# Fitting a nanobody to PilS

A tyrosine on one strand of the target lies between a valine-rich stretch and the face of a helix. This is our site, on a type 4 secretion system PilS N-terminal domain-containing protein from Enterobacteriaceae. Every structure and binding outcome here is computed, not measured.

Target: MGRAVTVAPASTSGFNNGFTVTYEKVPQDACIQIATQISRTGLTNGITLNSTAHSDGKVTTEEASAQCTADNGSTGTNKLIFTING

Starting nanobody: QVQLVESGGGLVQPGGSLRLSCVASGFTSDFYILNWFRQAPGKEREFVAGVLAGFGVTYYADSVKGRFTVSRDDAKNTVYLQMNSLKPEDTGVYYCKREDFISDVELWGQGTQVTVSS

Predicted complex (target, then binder):
Amino acid sequence: MGRAVTVAPASTSGFNNGFTVTYEKVPQDACIQIATQISRTGLTNGITLNSTAHSDGKVTTEEASAQCTADNGSTGTNKLIFTING
Amino acid sequence: QVQLVESGGGLVQPGGSLRLSCVASGFTSDFYILNWFRQAPGKEREFVAGVLAGFGVTYYADSVKGRFTVSRDDAKNTVYLQMNSLKPEDTGVYYCKREDFISDVELWGQGTQVTVSS
């Protein structure tokens, strides 16, 4: 099985700006819970759920439920992208 | 060299409890994903619960929510799965899988058997 997680630096001009975490192949239940909990931490500057970006890093449970819908839950192909300190 | 070792499985009656351990060695990062999966005979491996370490986030399949709890002891490089109110349908081999963010390491444990039977 391939990796579900990749990390890329958020870099410009050689500065240490932060990084993004991309978490793929996520079951629907996990996608909703991760998105809402990450939102509450205040640690991220942005959260993308599948094709929907939340540039303020805030995701409600209702939004996550509407957006974590790739493959309708059971086998989960949802993709989350978190931006940290960037 | 990196290793993941699961332990804590066994035979237990319905309604009972077990605590599984996933001990990591050789890893150098505090930022990782660790997921628990289980596989019953003749079925596909299925997601049970997980943790996004470094963010303090835990998450659960609906079938185990409220009965299972993931916790960590960072000093021991161990992730636990506390399983309460066990049901026969929880029977299977439980695996931990760890993916480190920075070191690009992905590893499965070899599994621990959990049998819930009267």

Numbering is sequential along each chain. Edits always belong to the binder, and each mutant is compared with the working design, the best so far.

## 1. Positions 55, 59 and 101

Problem: Phe55 contacts target Ile38 and Ile84, Tyr59 the target's helix and Tyr23, and Phe101 target Val5 and Val7. Does changing phenylalanine 55 to valine, tyrosine 59 to isoleucine and phenylalanine 101 to tyrosine improve predicted binding?

Solution: No, it makes it far worse. No reliable pose emerges; losing two interface rings may be responsible.

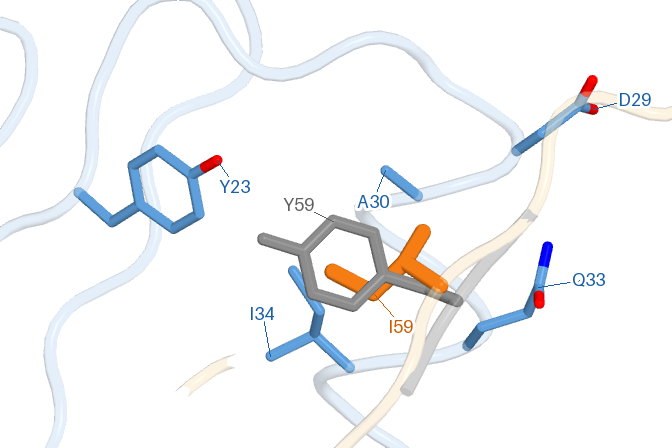
Tyrosine 59 to isoleucine, overlaid on the earlier pose near target Tyr23, Ala30 and Ile34, with the old side chain gray, the new orange and the target blue. In every panel, a dashed line is a polar contact in that particular model; some don't hold up in repeat predictions, and the text doesn't count them.

## 2. Positions 33, 101 and 102

Problem: Ile33 meets target Val5 and Tyr23, Phe101 meets target Val5 and Val7, and Ile102 has no steady partner. Do isoleucine 33 to methionine, phenylalanine 101 to leucine and isoleucine 102 to aspartate help or harm?

Solution: They help predicted binding, and this becomes the working design. In a shifted pose, Met33 contacts target Tyr23 and Val26, and Leu101 lines target residues 5–7. Asp102 forms a salt bridge with target Arg3 and backbone hydrogen bonds along that strand. Together these apparently outweigh lost hydrogen bonds to target Tyr23.

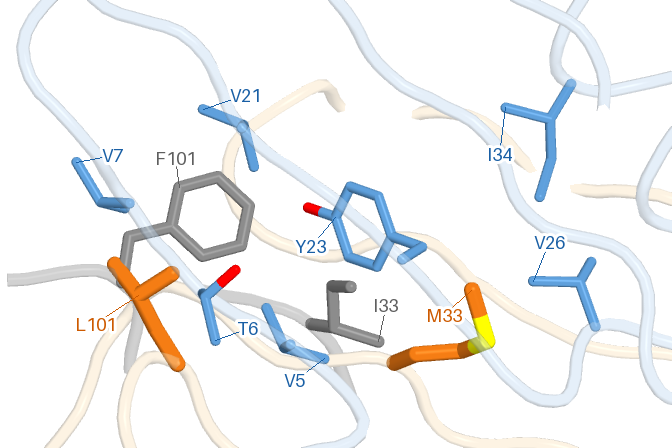
Phenylalanine 101 to leucine and isoleucine 33 to methionine, near target Val5, Val7, Tyr23 and Val26.

## 3. Positions 59, 99 and 102

Problem: Tyr59 covers target Ala30, Gln33 and Ile34, Glu99 touches target Ala4, and Asp102 pairs with target Arg3. With tyrosine 59 to phenylalanine, glutamate 99 to valine and aspartate 102 to serine, should we expect improvement?

Solution: No, expect a steep decline, with no dependable pose. Removing two acids near the target's arginine is one possible cause.

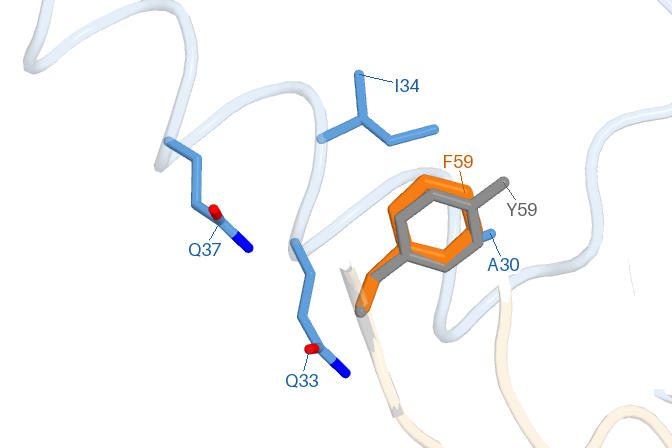
Tyrosine 59 to phenylalanine, overlaid on the earlier pose near target Ala30, Gln33 and Ile34.

## 4. Position 103

Problem: Ser103 grazes target Arg3, Ala4 and Val5. Is serine 103 to aspartate a gain or a loss?

Solution: Seemingly a wash in the prediction, so it is not kept. Asp103 only brushes target Ala4, probably too peripheral a contact to matter.

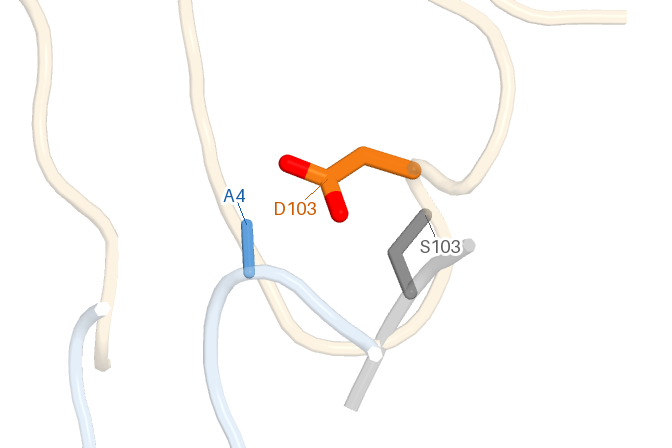
Serine 103 to aspartate, near target Ala4.

## 5. Positions 54, 57 and 103

Problem: Gly54 has no steady partner, Val57 contacts target Ile34, Gln37 and Ile38, and Ser103 remains peripheral. Do glycine 54 to phenylalanine, valine 57 to isoleucine and serine 103 to aspartate improve predicted binding?

Solution: Yes, and all three carry forward. Phe54 brushes target Tyr23, Ile57 meets target Gln37 and Ile38, and Asp103 stays marginal. Since the aspartate was neutral alone, added hydrophobic bulk likely helps.

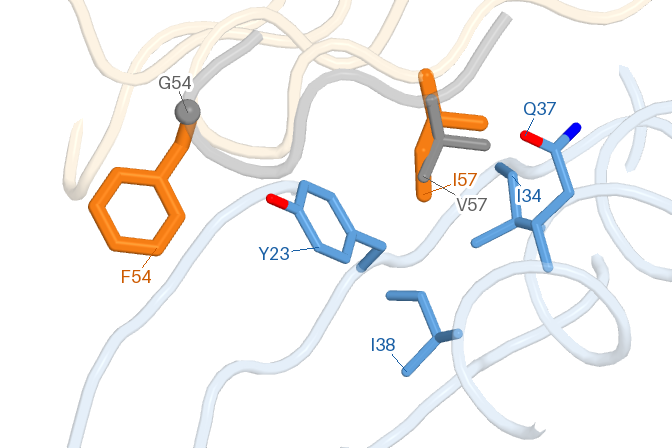
Valine 57 to isoleucine and glycine 54 to phenylalanine, near target Tyr23, Gln37 and Ile38.

## 6. Position 53

Problem: Ala53 makes no lasting target contact. Does alanine 53 to serine help or harm?

Solution: It helps predicted binding and joins the working design. Ser53 has no partner either, but Phe54 gains target Val21, Phe55 gains target Thr44, and Ile57 gains target Ile34. The serine may subtly reposition its loop, CDR2.

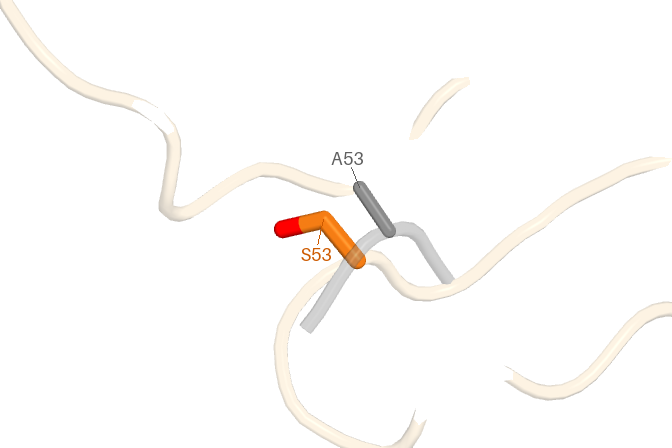
Alanine 53 to serine, with no target residue close enough to draw.

## 7. Position 54

Problem: Phe54 nestles against target Phe19, Val21 and Ile84. With phenylalanine 54 to tyrosine, should we expect improvement?

Solution: No, expect a large decline. Tyr54 only skims target Phe19, Tyr23 and Ile84. This oily patch probably accommodates a hydroxyl poorly.

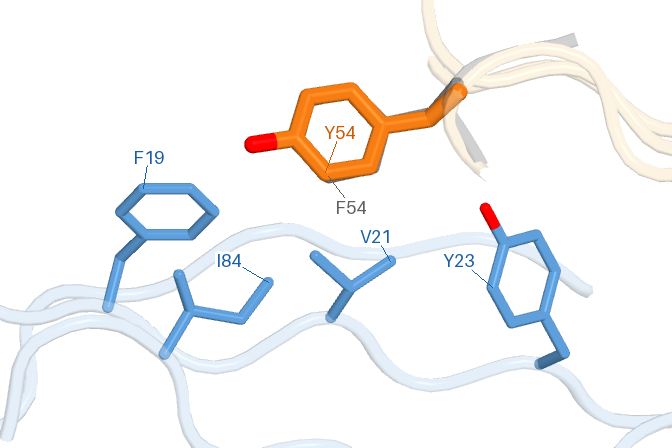
Phenylalanine 54 to tyrosine, near target Phe19, Val21 and Ile84.

## 8. Positions 31, 52 and 101

Problem: Phe31 covers target Val5, Val7 and Val21, Leu52 meets target Tyr23 and Ile34, and Leu101 lines target residues 5–7. Are phenylalanine 31 to leucine, leucine 52 to tryptophan and leucine 101 to tyrosine a gain or a loss?

Solution: Seemingly a heavy predicted loss. Trp52 adds target Ile38 and Phe82, and Tyr101 keeps the strand, but Leu31 leaves the valines and Phe54 loses target Val21. The new contacts apparently cannot compensate.

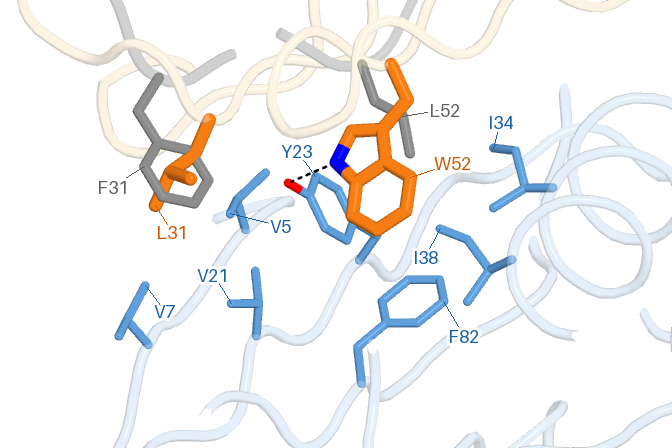
Leucine 52 to tryptophan and phenylalanine 31 to leucine, near target Val5, Val21, Tyr23 and Ile34.

## 9. Positions 57, 103 and 104

Problem: Ile57 rests on the target helix, Asp103 grazes target Arg3 and Ala4, and Asp104 touches target Gly2. Do isoleucine 57 to leucine, aspartate 103 to threonine and aspartate 104 to leucine improve predicted binding?

Solution: No, they make it much worse. Leu57 keeps the helix, but the other two disengage and Phe31 loses target Val5 and Val21. The acids may have helped position CDR3, the loop carrying them.

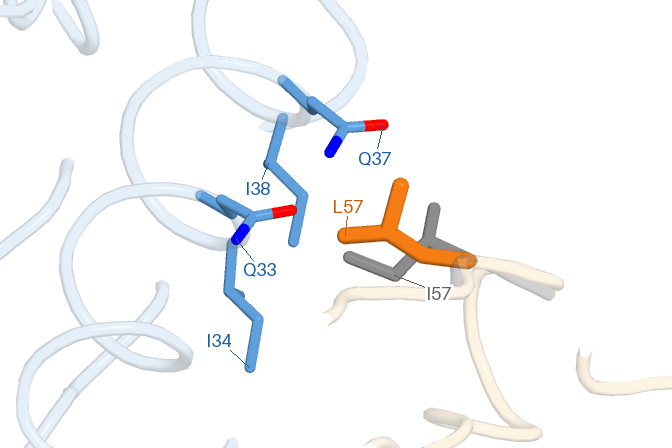
Isoleucine 57 to leucine, near target Ile34, Gln37 and Ile38.

## 10. Position 33

Problem: Met33 spans target Tyr23 and Val26. Does methionine 33 to threonine help or harm?

Solution: It harms predicted binding badly. Thr33 retains only target Tyr23, and framework contacts with target Pro27 and Ser74 disappear. Threonine seems too short to bridge the space.

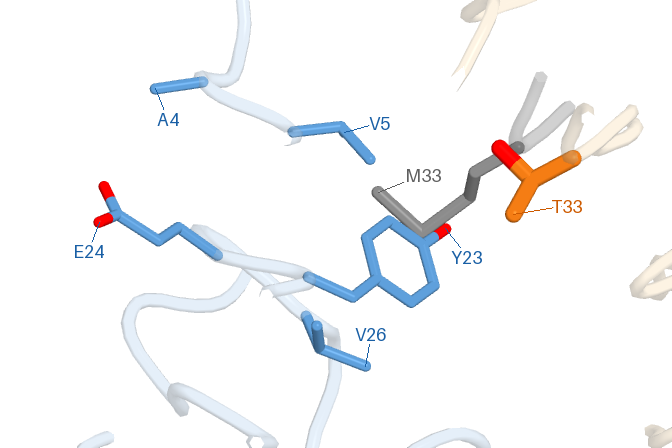
Methionine 33 to threonine, near target Tyr23 and Val26.

## 11. Positions 31, 54 and 100

Problem: Phe31 covers the target's valines, Phe54 the neighboring hydrophobic patch, and Asp100 grazes target Val5. With phenylalanine 31 to proline, phenylalanine 54 to valine and aspartate 100 to arginine, should we expect improvement?

Solution: No, expect a sharp decline. Pro31 loses target Val21, while Val54 and Arg100 make only glancing contact. Shrinking both rings probably leaves the sheet underfilled.

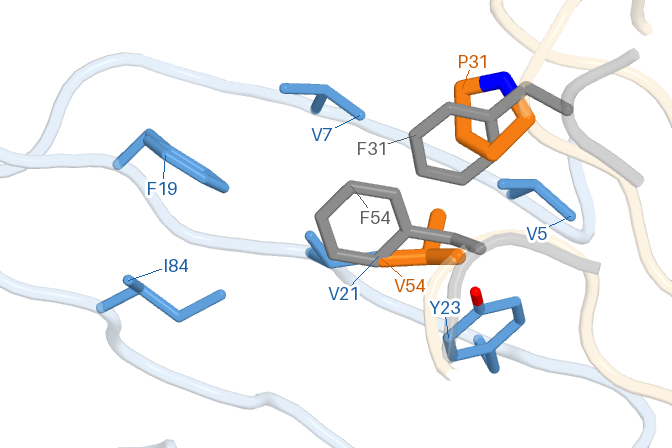
Phenylalanine 31 to proline and phenylalanine 54 to valine, near target Val5, Phe19, Val21 and Ile84.

## 12. Positions 31, 54 and 58

Problem: Phe31 and Phe54 share target Val21, and Thr58's backbone hydrogen-bonds to target Gln37. Are phenylalanine 31 to aspartate, phenylalanine 54 to glutamate and threonine 58 to tyrosine a gain or a loss?

Solution: Seemingly a major predicted loss. Tyr58 keeps the bond, but Asp31 detaches and Glu54 scarcely reaches the target. Burying charges against nonpolar surface is likely too costly.

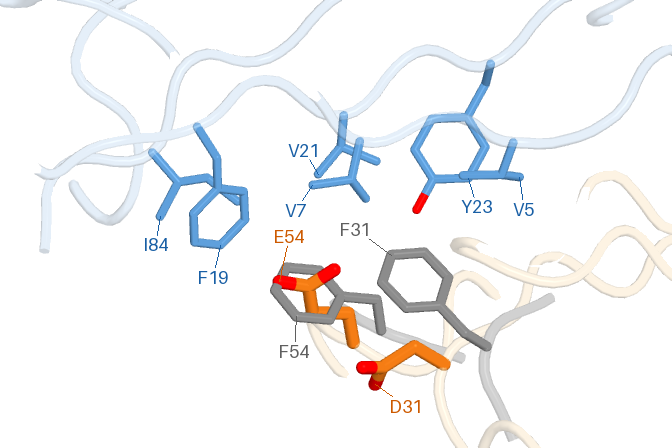
Phenylalanine 54 to glutamate and phenylalanine 31 to aspartate, near target Val5, Phe19 and Val21.

## 13. Positions 31, 57 and 59

Problem: Phe31 sits on the target's valines, Ile57 and Tyr59 on its helix. Do phenylalanine 31 to lysine, isoleucine 57 to serine and tyrosine 59 to valine improve predicted binding?

Solution: No, it becomes far worse, with no trustworthy pose. Both packing surfaces presumably weaken at once.

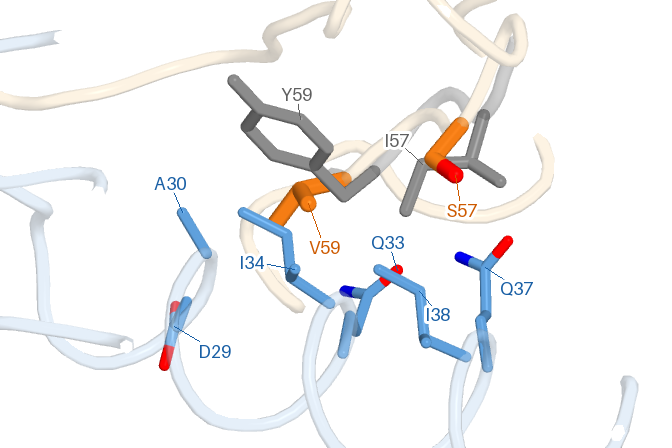
Tyrosine 59 to valine and isoleucine 57 to serine, overlaid on the earlier pose near target Ala30, Ile34 and Ile38.

## 14. Positions 99, 100 and 104

Problem: Glu99 touches target Ala4, Asp100 grazes target Val5, and Asp104 meets target Gly2. Do glutamate 99 to lysine, aspartate 100 to arginine and aspartate 104 to glutamate help or harm?

Solution: They harm predicted binding severely, leaving the pose unresolved. The new positive charges may repel target Arg3 and Lys25.

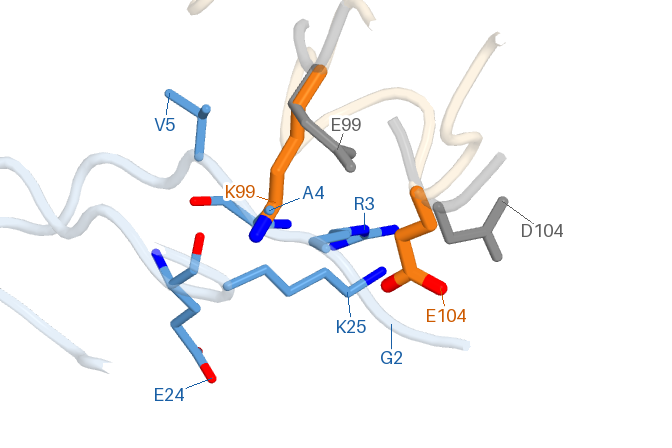
Glutamate 99 to lysine and aspartate 104 to glutamate, overlaid on the earlier pose near target Arg3, Ala4 and Lys25.

## 15. Position 54

Problem: Phe54 contacts target Phe19, Val21 and Ile84. If we revert phenylalanine 54 to glycine, should we expect improvement?

Solution: No, expect a large decline. Gly54 holds nothing, and Asp102's backbone bonds to target Arg3 and Val5 vanish too. The ring appears to steady the wider interface.

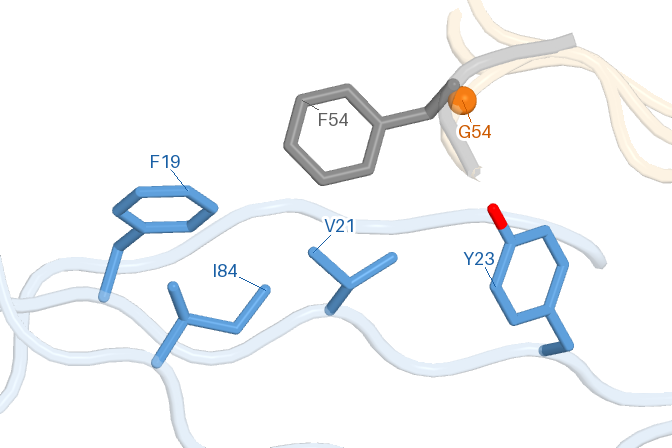
Phenylalanine 54 to glycine, near target Phe19, Val21 and Ile84.

## 16. Positions 55, 97 and 101

Problem: Phe55 contacts target Tyr23, Ile38, Thr44, Phe82 and Ile84, Lys97 grazes target Lys25, and Leu101 lines target residues 5–7. Are phenylalanine 55 to leucine, lysine 97 to threonine and leucine 101 to aspartate a gain or a loss?

Solution: Seemingly a large predicted loss. Leu55 meets only target Leu43, Asp101 only target Val5, and Thr97 nothing. Lost hydrophobic packing is the likely cause.

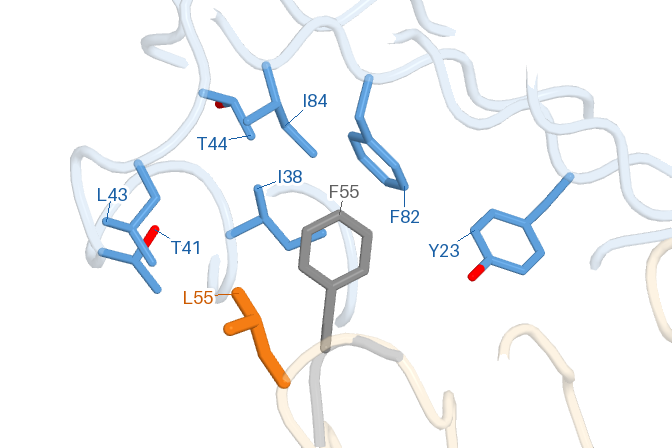
Phenylalanine 55 to leucine, near target Tyr23, Ile38, Leu43 and Phe82.

## 17. Positions 31, 58 and 103

Problem: Phe31 covers the target's valines, Thr58 bonds to target Gln37, and Asp103 grazes target Arg3 and Ala4. Do phenylalanine 31 to tyrosine, threonine 58 to valine and aspartate 103 to histidine improve predicted binding?

Solution: No, they make it much worse. Val58 keeps its bond and His103 stays marginal, but Tyr31 retains only target Val7, and Asp102's backbone bonds break. The hydroxyl may suit the valines poorly.

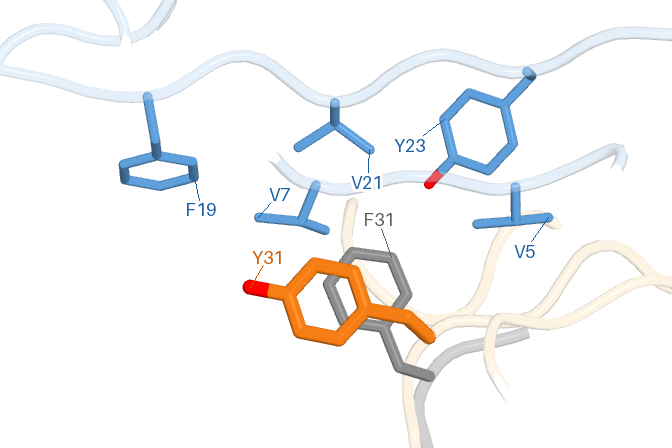
Phenylalanine 31 to tyrosine, near target Val5, Val7 and Val21.

## 18. Positions 33, 58 and 104

Problem: Met33 spans target Tyr23 and Val26, Thr58 bonds to target Gln37, and Asp104 touches target Gly2. Do methionine 33 to glutamate, threonine 58 to aspartate and aspartate 104 to phenylalanine help or harm?

Solution: They harm predicted binding greatly. Asp58 keeps its bond, but the pose shifts: Glu33 pairs with target Arg3, Phe104 meets target Val7, and Phe31 leaves the valines. The salt bridge apparently cannot repay that packing.

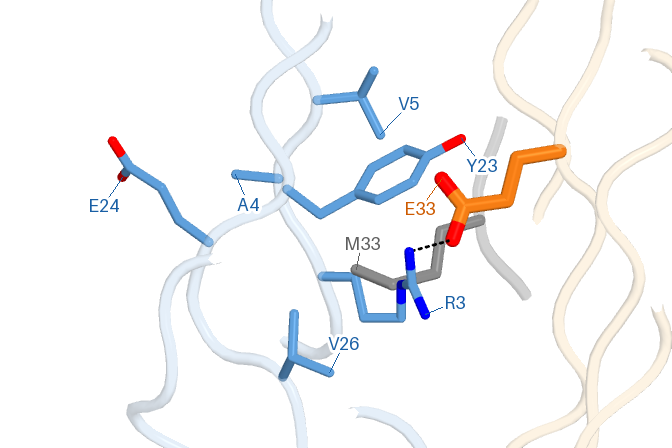
Methionine 33 to glutamate, near target Arg3, Val5, Tyr23 and Val26.

## 19. Positions 55, 58 and 101

Problem: Phe55 sits between the target's helix and sheet, Thr58 bonds to target Gln37, and Leu101 lines target residues 5–7. With phenylalanine 55 to valine, threonine 58 to valine and leucine 101 to histidine, should we expect improvement?

Solution: No, expect a steep decline. Val58 keeps its bond, and His101 hydrogen-bonds to target Arg3 and Val5 while Asp102 loses those bonds. Val55 merely brushes target Ile38 and Leu43, probably leaving a gap.

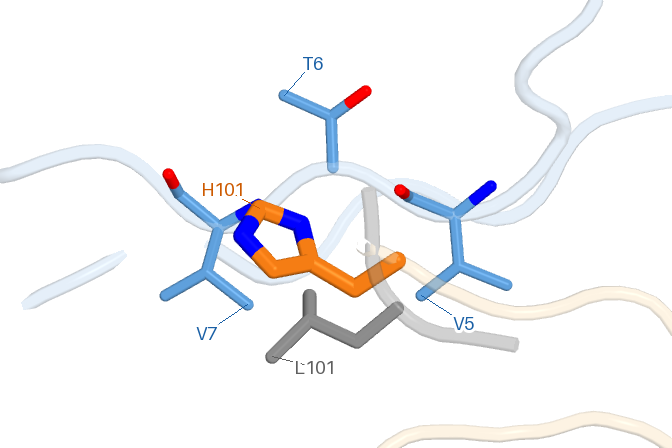
Leucine 101 to histidine, near target Val5, Thr6 and Val7.

## What this target wants

The best design is mutant 6, carrying Met33, Ser53, Phe54, Ile57, Leu101, Asp102 and Asp103. It has a confidently modelled interface and is predicted to bind far better than the start.

Final nanobody: QVQLVESGGGLVQPGGSLRLSCVASGFTSDFYMLNWFRQAPGKEREFVAGVLSFFGITYYADSVKGRFTVSRDDAKNTVYLQMNSLKPEDTGVYYCKREDLDDDVELWGQGTQVTVSS

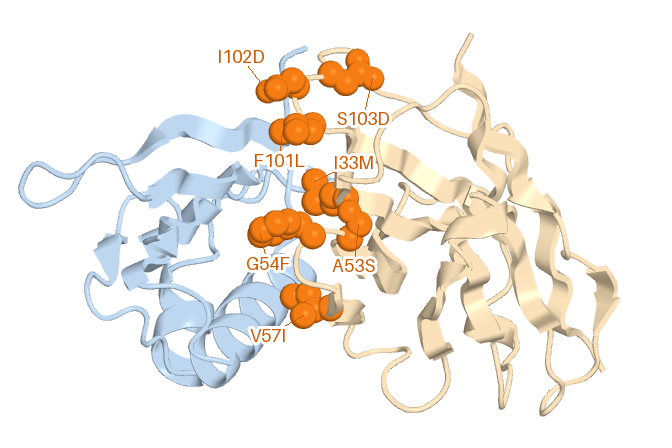
The final complex, with the target pale blue, the binder pale orange and changed side chains as orange spheres.

The predictions favor broad hydrophobic coverage around target Tyr23. Single edits support binder Phe54 on target Phe19, Val21 and Ile84, a long nonpolar Met33 reaching target Val26, and Ser53 acting indirectly.

Combined edits suggest, less certainly, keeping binder Phe31 and Leu101 on the target's valines, Phe55 between sheet and helix, and Ile57 and Tyr59 along the helix. They also favor an acidic CDR3 near target Arg3 and Lys25, with Asp102 bonding to the strand's backbone.

The predictions discourage shrinking the interface rings, putting hydroxyls or charges on the hydrophobic sheet, and adding positive charge to CDR3.